User: The target is a 4Fe-4S binding protein from Clostridia.

Target sequence: MTCHFKILLNEKWCKDCGICAAYCPKTVLVINEMKKLIVAGEEKCIGCGLCEFRCPDMAITVEKREVK

Starting antibody Fv, numbered sequentially along each chain: VH: QVQLVQSGAEVKKPGASVKVSCKASGYTLTDYFHSWVRQAPGQGIEWMGWILGLPGSTNYAQKVQGRVTMTTDRSTSTAYMDLRSLRSDDTAVYYCAREPRVIIGIDDDDDNMYVWGQGTTVTVSS VL: DVVMTQSPLSLPVTLGQPASISCRSSQSLLDDLGDYSLNWFQQRPGQSPRRLIYKASNRDSGVPDRFSGSGSGTDFTLKISRVEAEDVGFYYCMQDYQADDTFGGGTKVEIK

Computed backbone of the complex, before any changes:
């Protein structure tokens, strides 16, 4: 069974610090040219949870989804 | 200095379990992904899964899903792979490996390299 | 799952001559940064695997420059420009594009 993951970003809490982007092993999270955190390439997420673990503002959640 | 040392060879009967250990030195075990692979006699390499000790994430290959559990013990710097309900086709050399890690803004050549354990032979026979 | 297919299965070569190993994936390994999630491993007789190439074309530290990787999309090649006696062993491609990693079936390189 193949699992897919959803990145839930609380934009009110996020300070665009870039810590999650720096640690993401699959470059799912990036800081764009406007200095804002965006979710790019969500399909590559492996569900490791580093972004949740490292976020000092608790602004990001990784949600597991079942996909066939 | 960075190394992984695995537990010794095991001989098991079908239906038993085996728990292979992989002791890390020279780095913080829980900061890195660790993969487990196996290689049956005369066969290629088969990926079994990975573990990231913090925050404790795992992902298992479909072929062994439901029979395998990977864990880490931070206090002993040891990773474990527990394979249950053994069958004769589980006979293989089992390897652990520290996966390469690249963090943006941190330049550490030692992090961008695999580190392999020496392998553990598991024989499952009647 | 991503299926990795290697050819040939056995590659007898003459010392000093080039060798070429092919690997094909069942889907594109191209990421959003333009890199390919394709690795090459060497396993000498009786030893643990060793990564040679990552992101299709980058040599790991300490890997001789006679090894090179190339390819794009789903078709990848490992080349050894001049085979040496120490190059005997098995070679595997491996994809790490998504959560599951998969290896190719392997290519045995031997001196004829």
């Amino acid at each position: 069974m193949t699992c897919h993951f959803k990145i839930l970003l609380n934009e009110k809490w996020c300070k665009d610090c870039g810590i999650c982007a720096a640690y993401c092993p699959k470059t799912v999270l990036v800081i764009n040219e406007m200095k804002k955190l965006i979710v790019a390439g969500e399909e590559k997420c492996i569900g490791c949870g580093l972004c949740e673990f490292r976020c000092p503002d608790m602004a990001i959640t990784v949600e597991k989804r079942e996909v066939k | 200095q960075v190394q992984l040392v695995q537990s010794g060879a095991e001989v098991k009967k079908p239906g038993a379990s085996v728990k292979v250990s992989c002791k890390a030195s020279g780095y913080t075990l829980t900061d890195y992904f660790h993969s487990w692979v196996r290689q049956a006699p005369g066969q290629g390499i088969e990926w079994m899964g990975w573990i990231l000790g913090l925050p404790g994430s795992t992902n298992y290959a479909q072929k062994v899903q439901g029979r395998v559990t990977m864990t880490t013990d931070r206090s002993t710097s040891t990773a474990y792979m527990d394979l249950r309900s053994l069958r004769s086709d589980d006979t293989a050399v089992y390897y652990c490996a520290r996966e390469p890690r690249v963090i943006i803004g941190i330049d550490d050549d030692d992090d961008n390299m695999y580190v392999w354990g020496q392998g553990t032979t598991v024989t499952v026979s009647s | 799952d991503v299926v990795m297919t290697q050819s040939p299965l056995s590659l007898p070569v003459t010392l000093g001559q080039p060798a070429s190993i092919s690997c094909r994936s069942s889907q594109s390994l191209l990421d959003d940064l333009g890199d390919y999630s394709l690795n090459w491993f060497q396993q000498r007789p009786g030893q643990s695997p060793r990564r040679l190439i990552y992101k299709a074309s980058n040599r790991d530290s300490g890997v001789p420059d006679r090894f090179s990787g190339s390819g794009s999309g789903t078709d990848f090649t490992l080349k050894i420009s001049r085979v040496e006696a120490e190059d005997v062993g098995f070679y595997y491609c491996m994809q790490d594009y998504q959560a599951d990693d998969t290896f190719g079936g392997g290519t045995k390189v031997e001196i004829k």

All structures and binding effects here are predictions, not measurements.

Heavy-chain Pro55, in CDR-H2, rests against the target's Gly49 and Phe53. Does p.Pro55Glu hurt binding?

Reply: Yes, predicted binding suffers badly, and no reliable pose emerges. A charged carboxylate probably suits this nonpolar patch poorly. The starting design stays.

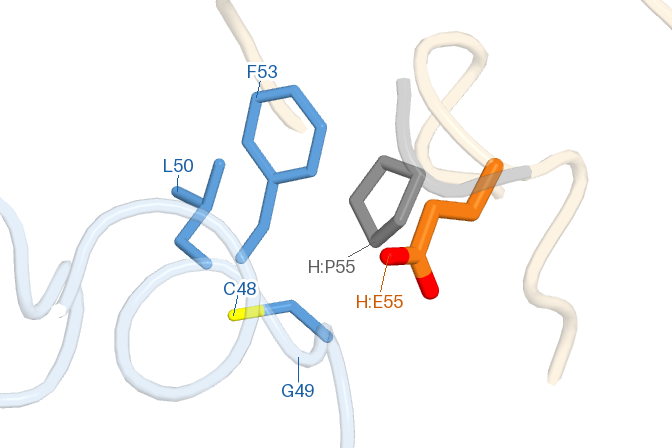
Heavy-chain p.Pro55Glu near Gly49 and Phe53, with the old side chain gray, the new one orange and target residues blue. Dashes in these pictures mark polar contacts in a single prediction; the text follows the consensus of the predictions, so the two can differ.

User: Heavy-chain Ser57 hydrogen-bonds to the target's Cys48 backbone, and light-chain Tyr97 touches its Lys44. Does the heavy-chain p.Ser57Gly + light-chain p.Tyr97His variant hold on more tightly?

Reply: Seemingly not; its predicted grip loosens sharply, leaving the pose uncertain. Glycine lacks serine's hydroxyl and histidine is smaller than tyrosine, so either could be responsible. Neither is kept.

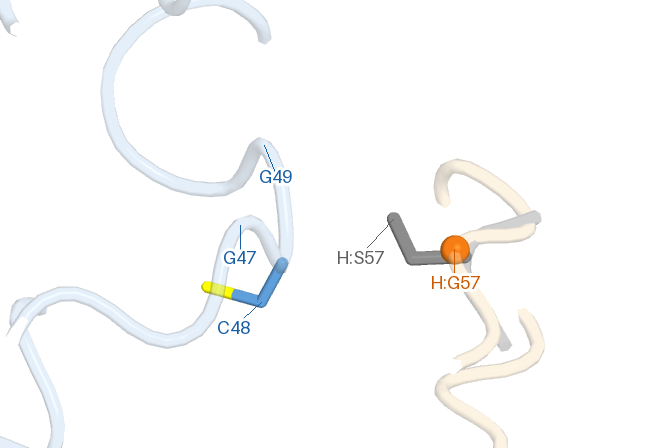
Heavy-chain p.Ser57Gly beside target Gly47, Cys48 and Gly49.

User: Heavy-chain Phe33, in CDR-H1, lies against the target's Pro25, Ile46 and Cys48. Does p.Phe33Asp leave affinity intact?

Reply: No, computed affinity drops steeply, with no trustworthy pose. Aspartate likely leaves a gap and puts charge among hydrophobic neighbors. Phe33 stays.

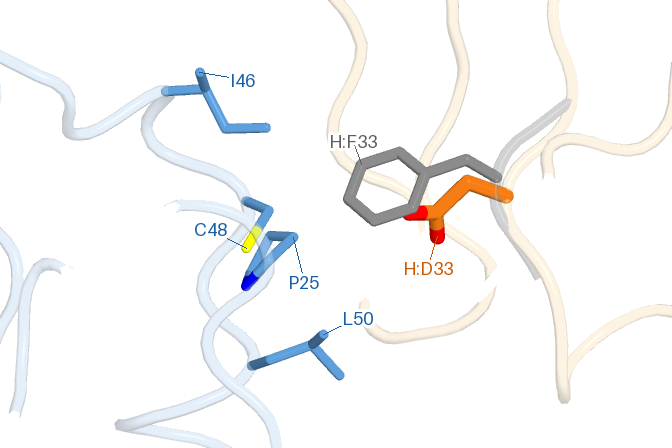
Heavy-chain p.Phe33Asp laid onto the earlier pose, with target Pro25, Ile46, Cys48 and Leu50.

User: Light-chain Ser37, in CDR-L1, has no consistent contact with the target. Is binding impaired by p.Ser37Trp?

Reply: Not at all; predicted binding is enhanced, making this the best design so far. Tryptophan reaches the target's Lys26 and Lys44, whose long, positively charged side chains plausibly suit an aromatic face. Light-chain Tyr97 gains hydrogen bonds to target Lys26 and Glu43, and heavy-chain Phe33 reaches target Leu50, although light-chain Leu33 leaves target Thr27.

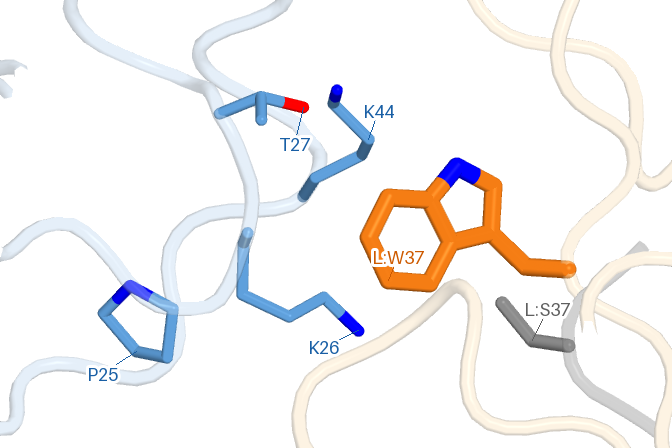
Light-chain p.Ser37Trp beside target Lys26, Thr27 and Lys44.

User: Light-chain Trp37 now lies against those two lysines. Does p.Trp37Asp hurt binding?

Reply: Yes, it hurts modelled binding. Aspartate makes no lasting contact, and the neighboring changes reverse. Despite its complementary charge, it is probably too short, so reach and surface seem to matter more. Trp37 stays.

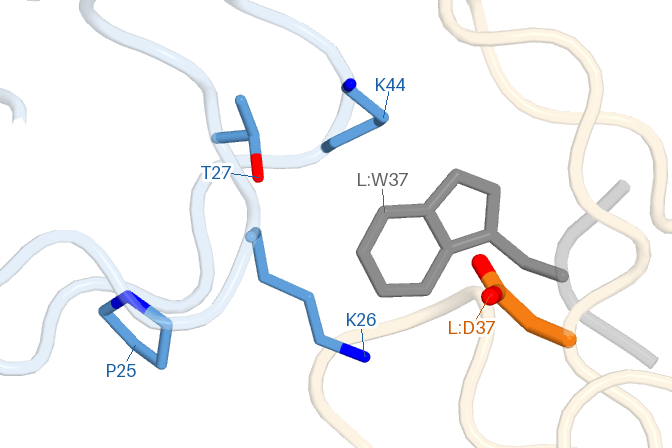
Light-chain p.Trp37Asp beside target Lys26, Thr27 and Lys44.

User: Light-chain Tyr97, in CDR-L3, touches the target's Glu43 and Lys44, and hydrogen-bonds to Glu43 and, through its backbone, Lys26. Does the p.Tyr97Thr variant hold on more tightly?

Reply: Seemingly not; its predicted grip loosens. Threonine only grazes the lysines, and light-chain Trp37 loses target Lys44. A hydroxyl on so short a side chain apparently cannot reach Glu43. Tyr97 stays.

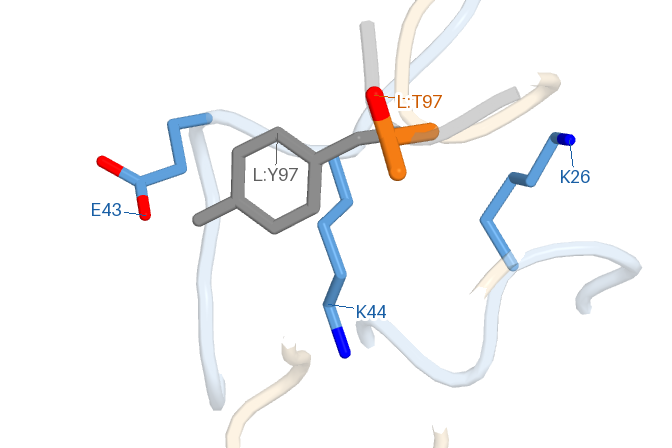
Light-chain p.Tyr97Thr beside target Lys26, Glu43 and Lys44.

User: Heavy-chain Phe33 now touches the target's Pro25, Ile46, Cys48 and Leu50. Does p.Phe33Gln leave affinity intact?

Reply: No, predicted affinity falls a long way, and the pose is unresolved. Glutamine is neutral, which suggests that avoiding charge is not enough: the site seems to need nonpolar bulk. Phe33 stays.

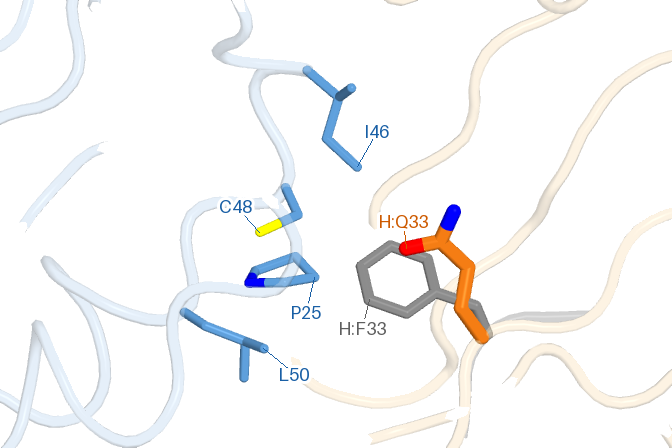
Heavy-chain p.Phe33Gln among target Pro25, Ile46, Cys48 and Leu50.

User: Back at light-chain Tyr97, which contacts the target's Lys26, Glu43 and Lys44, is binding impaired by p.Tyr97Ala?

Reply: Yes, computed binding is impaired. Alanine merely brushes the lysines, and a regained hydrogen bond from light-chain Asp32 to the target's Gly41 backbone does not compensate. Tyrosine's long ring and hydroxyl again appear useful, and it stays.

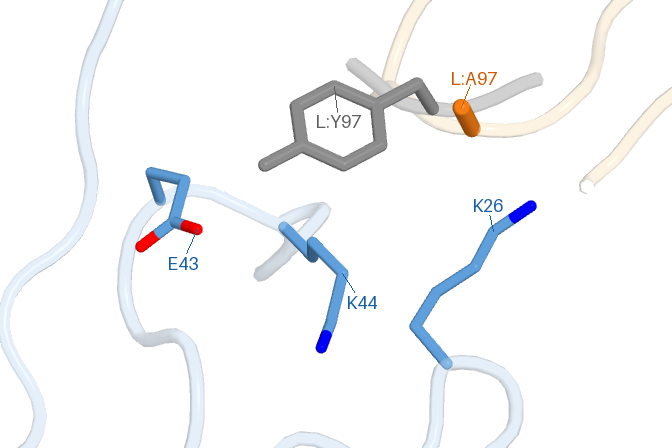
Light-chain p.Tyr97Ala beside target Lys26, Glu43 and Lys44.

User: Heavy-chain Asn59, in CDR-H2, has no regular partner on the target. Does p.Asn59Phe hurt binding?

Reply: No, it is predicted to help, and joins Trp37 in the best design so far. Phenylalanine meets Phe5 on a target strand, likely extending the hydrophobic interface with a ring-to-ring contact. Light-chain Gln98 also gains a hydrogen bond to the target's Glu43 backbone.

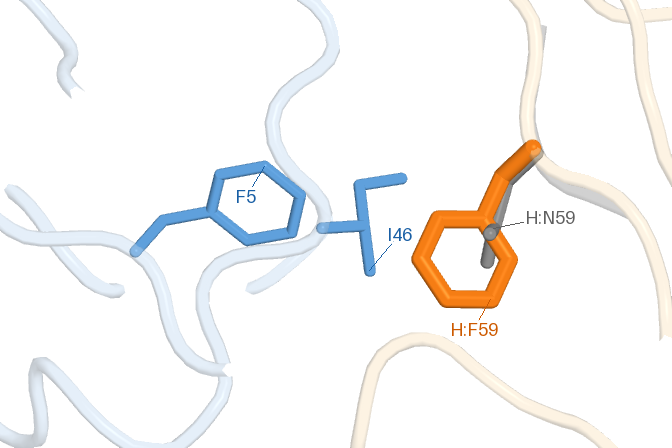
Heavy-chain p.Asn59Phe near target Phe5 and Ile46.

User: Heavy-chain Ile103, in CDR-H3, sits against Ala22 and Tyr23 on a target helix. Does the p.Ile103Thr variant hold on more tightly?

Reply: Seemingly not; its modelled grip weakens. Threonine loses Tyr23 and only skims Ala22, probably because it is smaller and more polar. Ile103 stays.

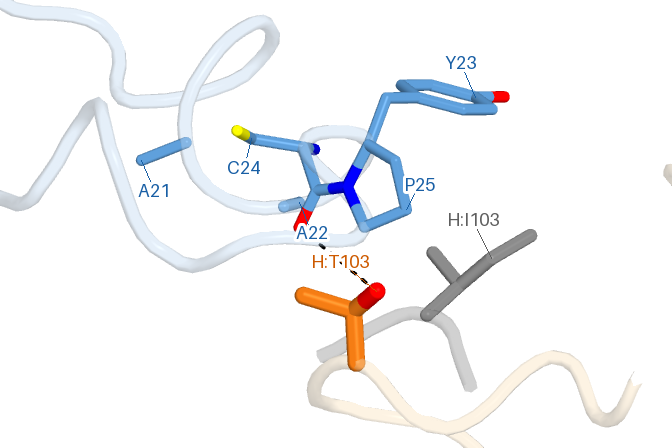
Heavy-chain p.Ile103Thr beside target Ala22 and Tyr23.

User: Next door, heavy-chain Val102 makes only glancing contact with the target's Ala22. Does p.Val102Thr leave affinity intact?

Reply: Yes, predicted affinity is essentially intact. Threonine is just as peripheral, which may explain why polarity is tolerated here. Light-chain Gln98 picks up target Met1, but with no clear benefit, Val102 stays.

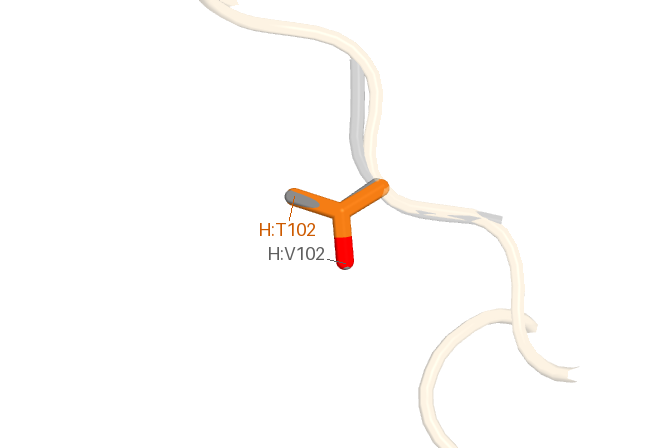
Heavy-chain p.Val102Thr, with no target residue close enough to draw.

User: Heavy-chain Ile104 touches the target's Ala22, and their backbones share a hydrogen bond. Is binding impaired by p.Ile104Val?

Reply: No, computed binding is preserved. Valine keeps both interactions, so isoleucine's extra carbon seems dispensable. The best design so far is unchanged.

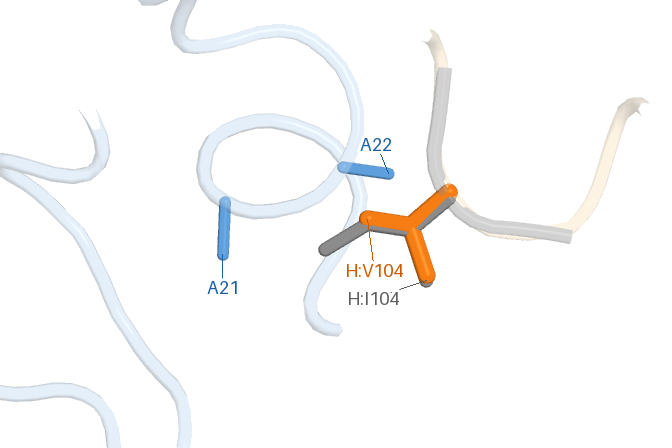
Heavy-chain p.Ile104Val beside target Ala21 and Ala22.

User: Heavy-chain Phe33 still sits among the target's Pro25, Ile46, Cys48 and Leu50. Does p.Phe33Arg hurt binding?

Reply: Yes, it hurts predicted binding severely. The pose shifts, and arginine finds no stable partner. Negative, neutral and positive polar replacements all fare badly, pointing to a need for hydrophobic contact. Phe33 stays.

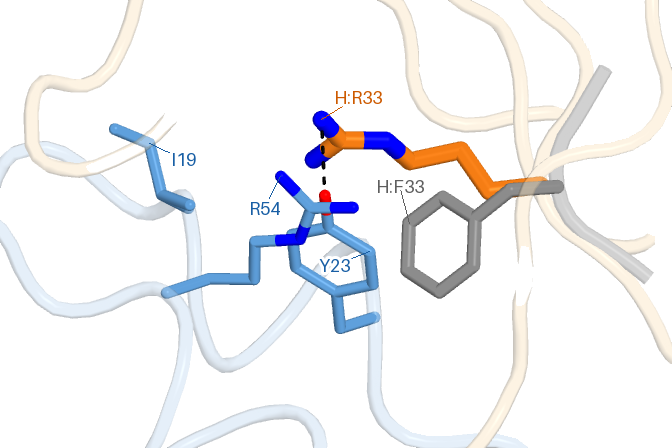
Heavy-chain p.Phe33Arg, with the old binder laid onto the new pose, near target Ile19, Tyr23 and Arg54.

User: Heavy-chain Pro55 contacts the target's Gly49 and Phe53, while light-chain Asp32, in CDR-L1, just grazes its Gly41. Does the heavy-chain p.Pro55Ile + light-chain p.Asp32Ile variant hold on more tightly?

Reply: Seemingly yes, by prediction, and both mutations enter the best design so far. Ile55 keeps proline's contacts and adds target Leu50, while Ile32 meets target Ala40. Light-chain Gln98 loses its hydrogen bond to target Glu43. Added nonpolar contact may explain the gain, as may removing a negative charge that started out near Glu43. Neither mutation can be credited alone.

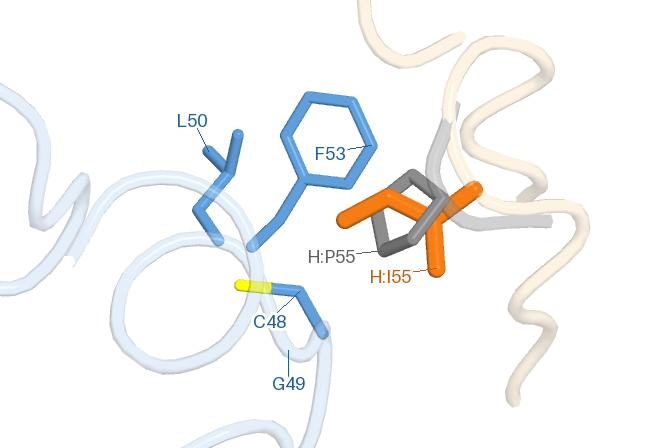
Heavy-chain p.Pro55Ile beside target Gly49, Leu50 and Phe53.

User: Light-chain Gln98, in CDR-L3, only brushes the target's Thr2, Lys26 and Glu43. Does p.Gln98Gly leave affinity intact?

Reply: No, predicted affinity actually increases, and the mutation is kept. Glycine makes only faint contacts itself, but light-chain Val2 and Gln27 now touch the target's Met1, with Gln27 hydrogen-bonding to its backbone. Removing the side chain may let the target's N-terminus settle closer.

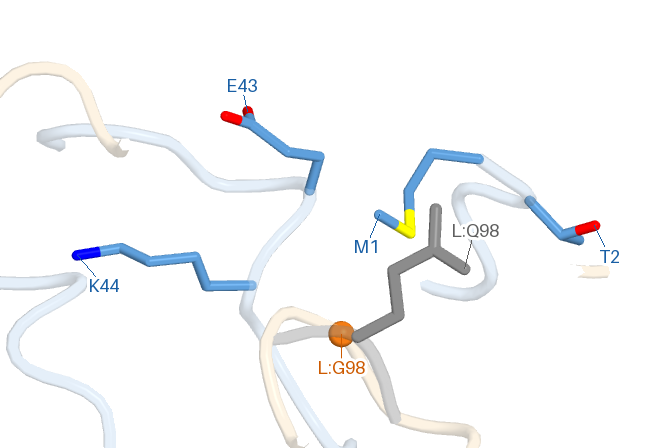
Light-chain p.Gln98Gly near target Met1, Thr2, Glu43 and Lys44.

User: Which design is best overall, and what does this target want from a binder?

Reply: The best combines heavy-chain p.Pro55Ile + p.Asn59Phe with light-chain p.Asp32Ile + p.Ser37Trp + p.Gln98Gly. It is predicted to bind far better than the starting design, with a confidently modelled interface.

Final sequence: VH: QVQLVQSGAEVKKPGASVKVSCKASGYTLTDYFHSWVRQAPGQGIEWMGWILGLIGSTFYAQKVQGRVTMTTDRSTSTAYMDLRSLRSDDTAVYYCAREPRVIIGIDDDDDNMYVWGQGTTVTVSS VL: DVVMTQSPLSLPVTLGQPASISCRSSQSLLDILGDYWLNWFQQRPGQSPRRLIYKASNRDSGVPDRFSGSGSGTDFTLKISRVEAEDVGFYYCMQDYGADDTFGGGTKVEIK

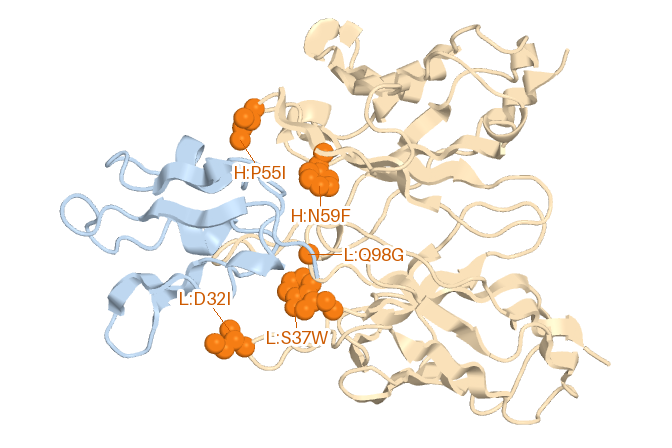
The whole final complex, with the target pale blue, the binder pale orange and side chains that differ from the start as orange spheres.

The predictions favor hydrophobic cover over the target's Pro25, Ile46, Cys48, Leu50 and Phe53, supplied by heavy-chain Phe33, Trp50, Leu52, Leu54 and Ile55, with Ser57 hydrogen-bonding to the Cys48 backbone. They also favor an aromatic ring at heavy-chain 59 against target Phe5, and nonpolar bulk at heavy-chain 103 against target Ala22 and Tyr23. Heavy-chain 102 and 104 tolerate the modest changes tried.

Around the target's Lys26, Glu43 and Lys44, the preference is for large aromatics, light-chain Trp37 and Tyr97, with glycine at light-chain 98 apparently leaving room. Light-chain Ile32 fits beside target Ala40, though its separate contribution is unknown.

The predictions argue against polar or charged residues at heavy-chain 33, glutamate at heavy-chain 55, threonine at heavy-chain 103, and short side chains at light-chain 37 and 97, even where a charge looks complementary.